Q: An isoleucine on one of the target's helices sits in the middle of this site, with several binder side chains gathered around it. The target is a two-component system response regulator from unclassified Deltaproteobacteria, possibly a single domain of it, and the design is a 75-residue minibinder.

Target sequence: MSKIIIYDADRIIRMLYEMELSELGYDVICSEDVSRCLEMITEAEPDVVVIDRKIGTIDGIDWFSIIRKHFPSLPLILAAAYHLDGSNRQEEIVDFYASKTADLADLKAKISEALNLRR

Starting binder: RSELIARANIRPEVRAEFGRKLAERFGPGYIAVFNSMHRAALRTGSEEVVDAYARLLAAPEPSSEGIVEVLEAIR

The predicted pose of the binder on its target:
């Protein structure tokens, strides 16, 4: 069973992710606290990590870069509420960008693609 | 079960208006939240889920507390 960790500050969005992705058969762990990501990733050994753009850089700390450094082959997905057209610099660090669409289709597709990188 | 489904099957125009209010207040990501709650309310055999969903839609304005009540009931 594929394991996914998702970091998002919005409790309701986390509840949505848990419900929708668990229904697809994923083992989903959601958290608002990206500052403990190294401990959580080491302990849970997820197959994919998703981080909401708004909390991926907190207090000047770029958590995308920290995770990439410590887990070079772990697929990372940046999730954002609006379209990024690929001209942004941050996207070179992560493996995939996912738009928060009305039906979660883009996030679900990117999770599936990320799992193919792993297995 | 038929009675619960009928209670949860809110008219499309009412649902569209509420979805618009949610997106305006909380952001477009909450359209996905609303769609998920609606699907769950139609599929559920739980009177608690349908009651919470109906209360949310009847409120004068959408609230995060009302949304949490529905999602907690679905669990």
């Amino acid at each position: 069973m594929s394991k996914i960790i998702i970091y998002d500050a919005d409790r309701i969005i986390r509840m949505l992710y848990e419900m929708e992705l668990s229904e697809l058969g994923y083992d989903v762990i959601c958290s608002e606290d990206v500052s403990r990501c190294l401990e959580m990733i080491t302990e849970a050994e997820p197959d994919v990590v998703v981080i909401d753009r708004k909390i991926g850089t907190i207090d000047g700390i770029d958590w995308f870069s920290i995770i990439r450094k410590h887990f070079p082959s772990l697929p990372l997905i940046l999730a954002a509420a609006y379209h990024l057209d690929g001209s942004n610099r941050q996207e070179e660090i992560v493996d995939f960008y996912a738009s928060k669409t009305a039906d979660l289709a883009d996030l679900k597709a990117k999770i599936s693609e990320a799992l193919n990188l792993r297995r | 079960r038929s009675e619960l489904i009928a209670r949860a099957n809110i008219r499309p125009e009412v649902r569209a208006e509420f979805g618009r209010k949610l997106a305006e207040r909380f952001g477009p990501g909450y359209i996905a939240v609303f769609n998920s709650m609606h699907r769950a309310a139609l599929r559920t055999g739980s009177e608690e889920v349908v009651d919470a969903y109906a209360r949310l839609l009847a409120a004068p304005e959408p609230s995060s507390e009302g949304i949490v009540e529905v999602l907690e009931a679905i669990r």

How do they fit together?

A: All structures and binding effects here are computed by structure prediction, not measured in a laboratory. That isoleucine is the target's Ile12, part of a hydrophobic patch with Ile13, Met15, Leu16 and Met19, bordered by charged Asp10, Arg11 and Glu20. The binder covers it with its third and fifth helices, and the third also meets a target loop around Ala102.

Q: With the starting binder as the current lead, what do Ser36Asn and Arg75Met do?

A: They are predicted to be tolerated, with about the same rank, so the lead stays. In the third helix, Asn36 keeps serine's hydrogen bond to target Glu20 and adds contact with target Leu16. The terminal Met75 rests on target Met19, whereas arginine only grazed target Met15. Binder Pro28 also reaches target Tyr82, while binder Glu72 leaves Met15.

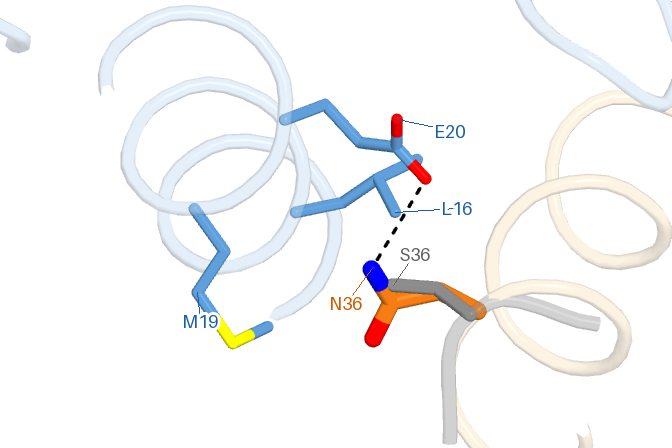
Ser36Asn is shown with target Leu16, Met19 and Glu20, with the old side chain gray, the new one orange and target residues blue. These views use one predicted model apiece and draw its polar contacts as dashes; the text goes by what most predictions agree on, which may be fewer bonds.

Q: What about Asn35Gly with Ile67Lys?

A: That is a large predicted loss. No reliable binding arrangement emerges. Asn35 only brushed target Ala102, but Ile67, in the fifth helix, lay against target Ile12. A charge may suit that greasy spot badly, and glycine may loosen the third helix.

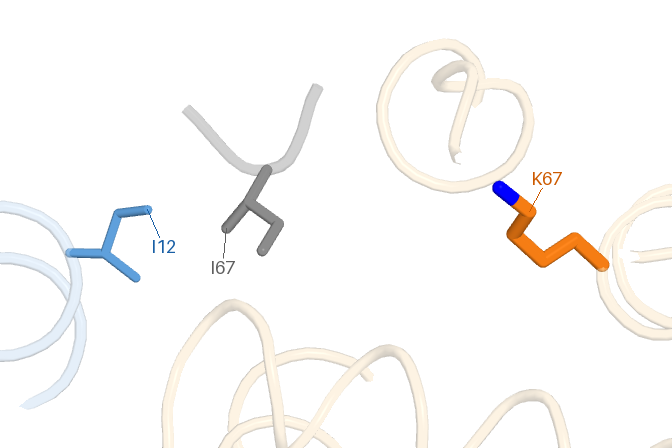
Ile67Lys is laid onto the earlier design's pose beside target Ile12.

Q: And Ala32Glu, Ile74Lys and Arg75Lys?

A: This mutant ranks far lower. The model cannot place it confidently. Ala32 nestled against target Ala102 and Leu104, with a backbone-to-backbone hydrogen bond to Ala102, and Ile74 touched target Met19. Charging either nonpolar contact could be costly, while the swap at the end of the chain looks milder.

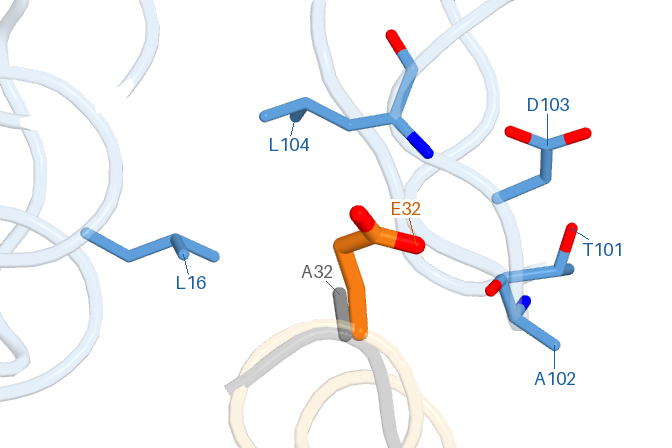
Ala32Glu is shown among target Leu16, Thr101, Ala102, Asp103 and Leu104.

Q: How do Arg1Gln and Ile10Val fare?

A: They give a better predicted binder, which becomes the current lead. Both positions lie in loops and make no lasting contact with the target before or after, so the contacts do not explain the gain.

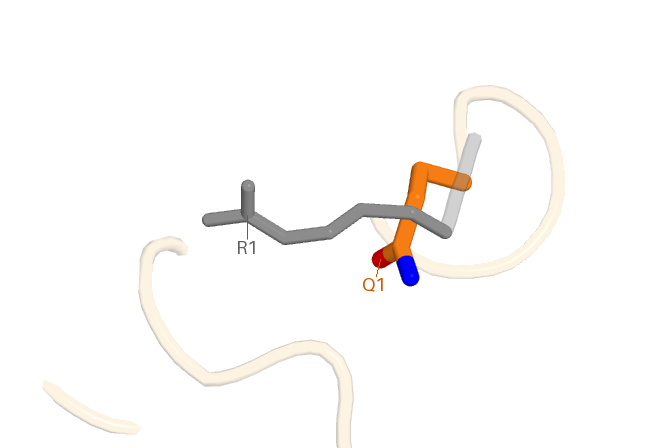
Arg1Gln is shown with no target residue close enough to draw.

Q: What happens with Ala32Ser and Asn35Ser?

A: The pair is predicted to be damaging. Ser32 keeps alanine's packing and hydrogen-bonds to the backbone of target Thr101 and Ala102. In the current lead, however, Asn35 bonds to the Ala102 backbone, and the shorter serine hardly reaches it. Binder Arg75 also loses a salt bridge to target Glu18. The new bonds apparently do not make up for the losses.

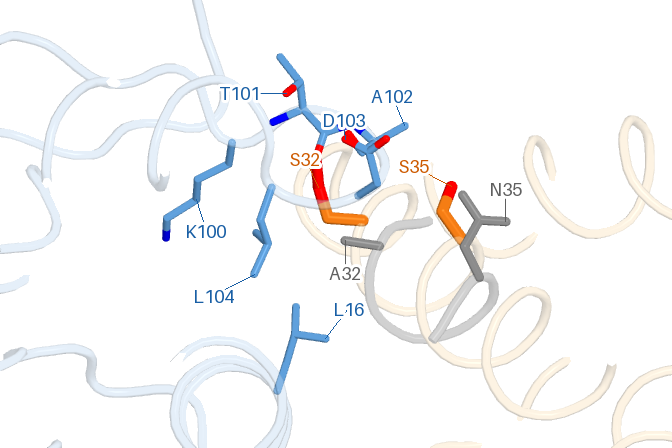
Ala32Ser and Asn35Ser are shown with target Leu16 and Lys100 through Leu104.

Q: What of Tyr30Trp with Ile31Met?

A: The predicted loss is large. The mutant finds no convincing position on the target. Tyr30, in the third helix, hydrogen-bonded to target Asp10 and lay against Asp10, Ile12 and Ile13, while Ile31 touched target Ala102. Tryptophan is bulkier and lacks the hydroxyl, so it may not fit, though methionine could share the blame.

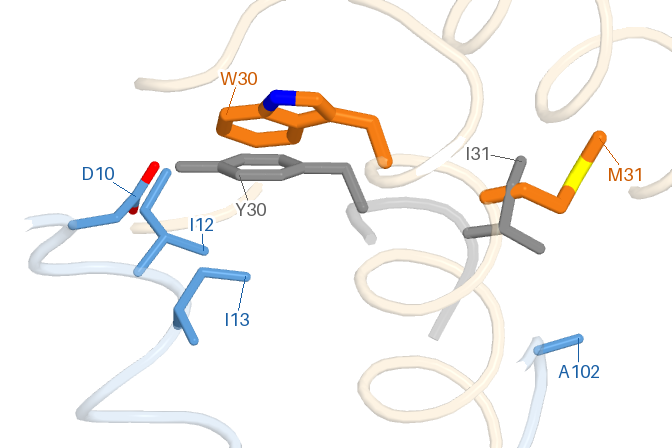
Tyr30Trp and Ile31Met are shown with target Asp10, Ile12, Ile13 and Ala102.

Q: How does a mutant with Ser64Arg and Ile74Phe compare?

A: It is a poorer predicted binder. In the fifth helix, Arg64 leans on target Ile12, which serine scarcely touched, and Phe74 meets target Met19 as isoleucine did. No contact disappears, so the cause is unclear.

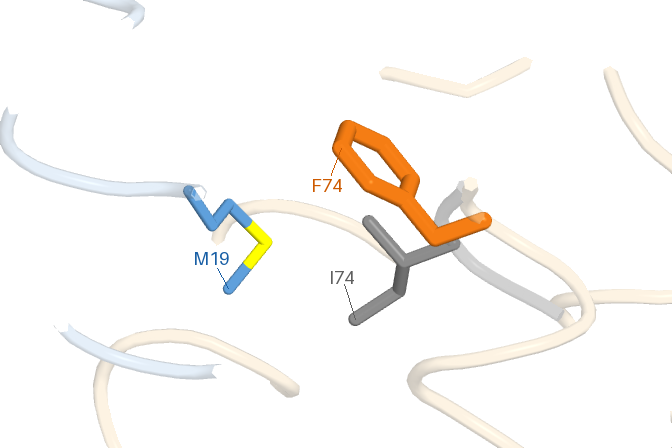
Ile74Phe is shown beside target Met19.

Q: And Gly19Arg with Pro28Ile?

A: These are predicted to be advantageous, and both pass into the current lead. Binder position 19, in the second helix, has no stable target contact either way. Pro28, in the third, only skimmed target Ala81, whereas Ile28 packs against target Ala102. Binder Ala32 shifts its packing from target Ala102 and Leu104 to Asp103. The added nonpolar contact may help, but neither edit appears alone.

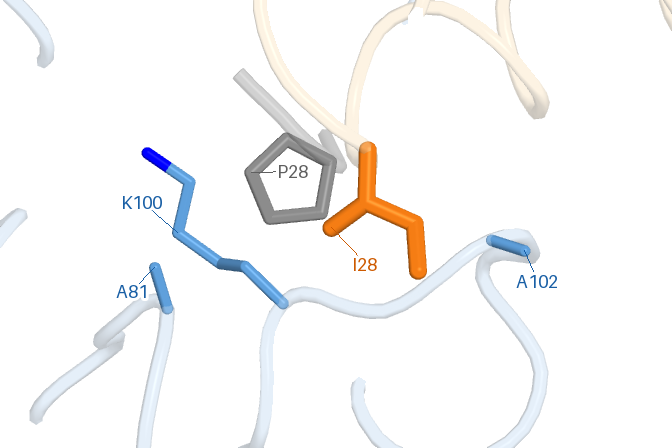
Pro28Ile is shown with target Ala81, Lys100 and Ala102.

Q: What do Val68Ser and Leu71Val do?

A: Together they rank far lower. Val68 covered target Arg11 and Ile12, whereas serine hydrogen-bonds to Arg11 and leaves Ile12. Val71 still touches target Met15, with a shorter side chain than leucine. The fifth helix probably buries too little of the hydrophobic patch.

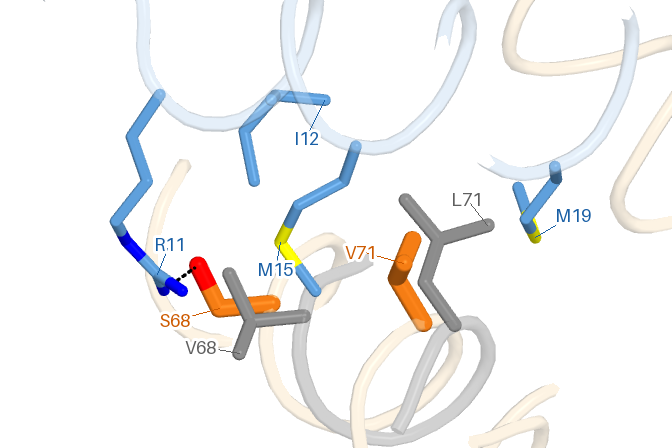
Val68Ser and Leu71Val are shown with target Arg11, Ile12, Met15 and Met19.

Q: What about Ile28Ala, Tyr30Trp and Val68Ile?

A: The result is a much poorer predicted binder. Its placement is uncertain, so only the old contacts offer clues: Ile28 on target Ala102, Tyr30 on target Asp10, Ile12 and Ile13, and Val68 on target Arg11 and Ile12. Tryptophan is again a suspect, but trimming Ile28 or enlarging Val68 could also matter.

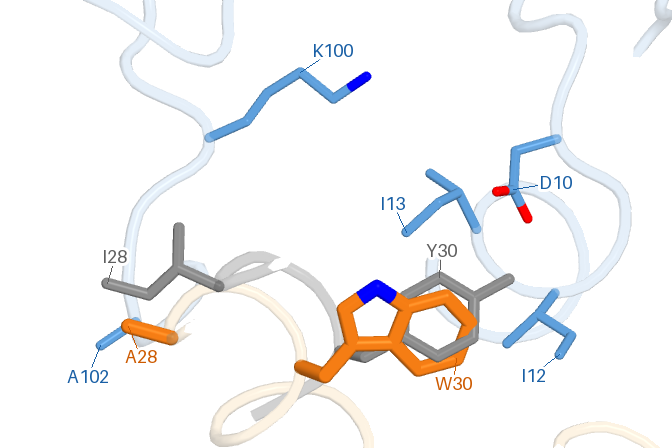
Tyr30Trp and Ile28Ala are shown with target Asp10, Ile12, Ile13, Lys100 and Ala102.

Q: And Tyr30Trp with Leu71Val and Glu72Pro?

A: That combination is predicted to be severely damaging. No dependable complex appears. Besides replacing the tyrosine and shortening Leu71, it removes Glu72, which formed a salt bridge with target Arg11 and touched target Met15. Proline may also distort the fifth helix. Tryptophan keeps accompanying large losses, though always alongside other edits.

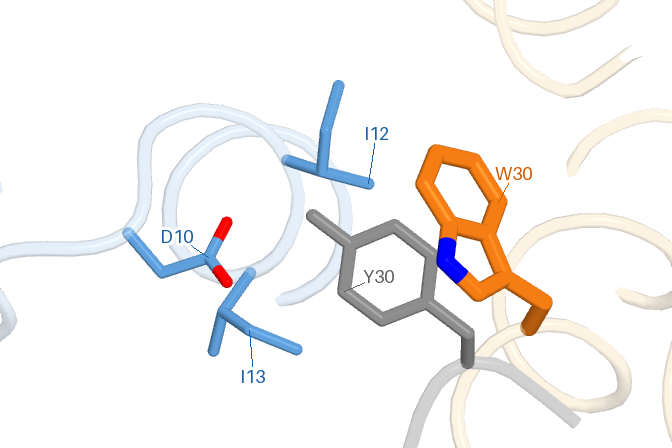
Tyr30Trp is shown with target Asp10, Ile12 and Ile13.

Q: How do Ile5Thr, Gly29Ser and Ala54Val fare?

A: They bring a predicted gain, and this mutant is now the current lead. Thr5, in the first helix, and Val54, in the fourth, stay clear of the target, like their predecessors. Ser29 lightly touches target Ile13 and Thr101, as glycine did, and now Lys100 too. Such faint contacts hardly explain the gain, which might come from a steadier binder fold.

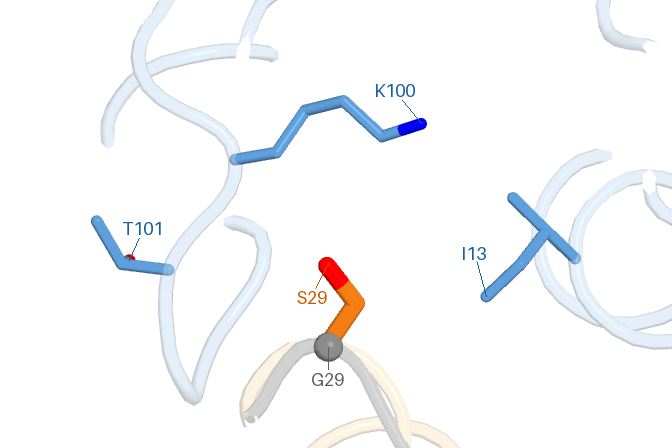
Gly29Ser is shown with target Ile13, Lys100 and Thr101.

Q: What happens with Tyr30Phe and Ile67Val?

A: The mutant ranks lower. Phe30 keeps the ring against target Asp10, Ile12 and Ile13 but, lacking a hydroxyl, loses the hydrogen bond to Asp10. Val67 still meets target Ile12 with one carbon fewer. Either deletion could account for the drop.

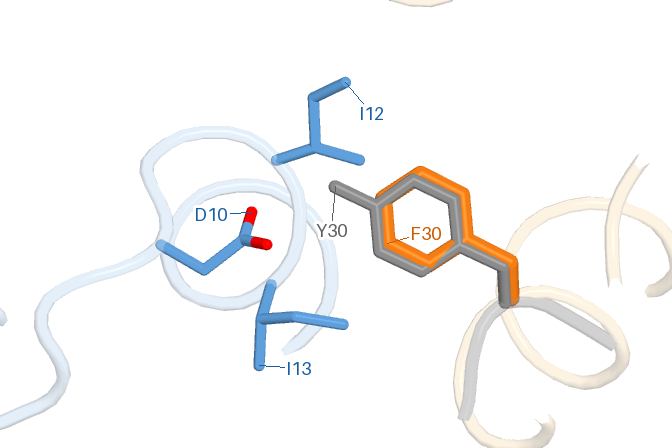
Tyr30Phe is shown with target Asp10, Ile12 and Ile13.

Q: What of Ser29Thr with Tyr30Glu?

A: A large loss is predicted. The model settles on no trustworthy arrangement. Ser29 only grazed the target, but Glu30 gives up tyrosine's ring and would bring a negative charge near target Asp10, where repulsion is plausible.

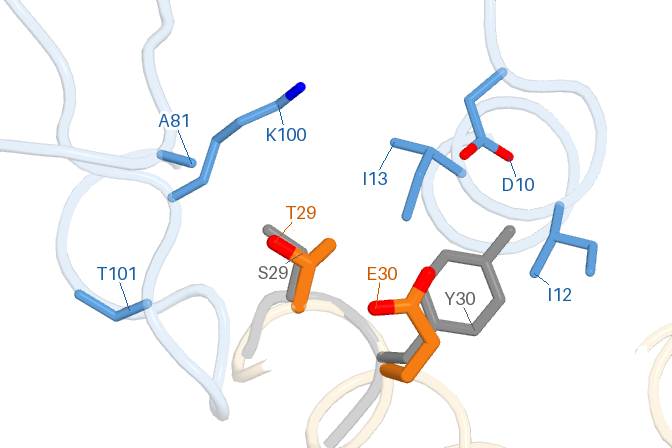
Tyr30Glu and Ser29Thr are shown with target Asp10, Ile12, Ile13, Ala81, Lys100 and Thr101.

Q: And Ser29Thr, Ile31Trp and Val68Tyr?

A: These make a poorer predicted binder. Thr29 gains a hydrogen bond to the backbone of target Lys100, and Trp31 stays on target Ala102. Tyr68 keeps target Arg11 but trades Ile12 for Met15, while binder Leu71 picks up target Ile12 and Met19. Salt bridges vanish between binder Arg43 and target Glu23, and between binder Glu72 and target Arg11. The bulky rings may nudge the helices out of place.

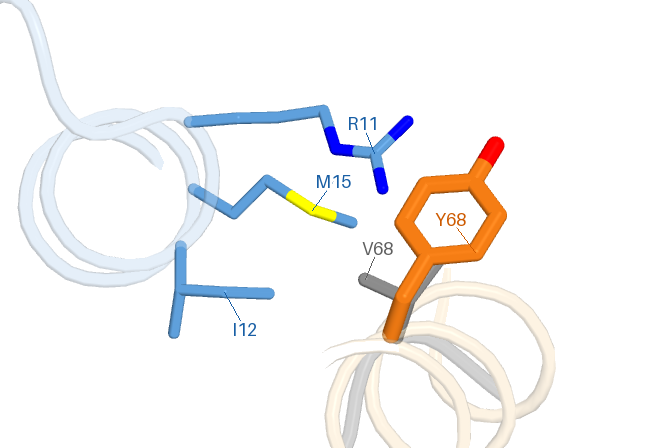
Val68Tyr is shown with target Arg11, Ile12 and Met15.

Q: What do Val33Trp and Arg39Glu do?

A: They rank far below the current lead. The mutant cannot be positioned with confidence. In the third helix, Val33 fitted against target Ile12 and Leu16, where tryptophan may be too large. Arg39 formed a salt bridge with target Glu20, which glutamate would be expected to repel.

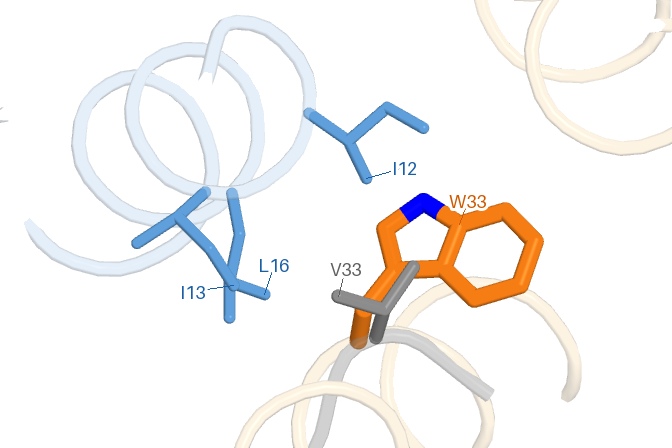
Val33Trp is shown with target Ile12, Ile13 and Leu16.

Q: Which design is best overall?

A: The one carrying Arg1Gln, Ile5Thr, Ile10Val, Gly19Arg, Pro28Ile, Gly29Ser and Ala54Val. It is a far better predicted binder than the start, with a confidently modelled interface.

Final binder: QSELTARANVRPEVRAEFRRKLAERFGISYIAVFNSMHRAALRTGSEEVVDAYVRLLAAPEPSSEGIVEVLEAIR

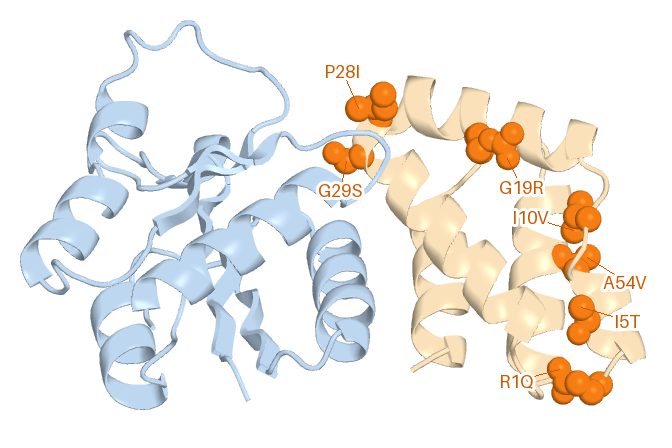
The final complex is shown with the target pale blue, the binder pale orange and side chains that differ from the start as orange spheres.

Q: What does this target want from a binder?

A: The predictions favor a snug nonpolar center with matched charges around it, although the edits came in groups, so single-position preferences are inferences. Binder Tyr30 offers a ring to target Ile12 and Ile13 and a hydroxyl to Asp10. Medium-sized aliphatic side chains cover the patch: binder Val33, Ile67 and Val68 on target Ile12, Leu71 on Met15, and Ile74 on Met19. Against the target's Ala102 loop, the favored binder has nonpolar Ile28 and Ile31 and a small Ala32 with its backbone hydrogen bond.

At the rim, binder Arg39 and Arg43 pair with target Glu20 and Glu23, binder Glu72 pairs with target Arg11, and a small polar residue at binder position 36 bonds to Glu20. The predictions argue against charges or bulky new rings on the hydrophobic patch, shrinking the side chains that cover it, replacing Tyr30, and placing acids opposite the target's own.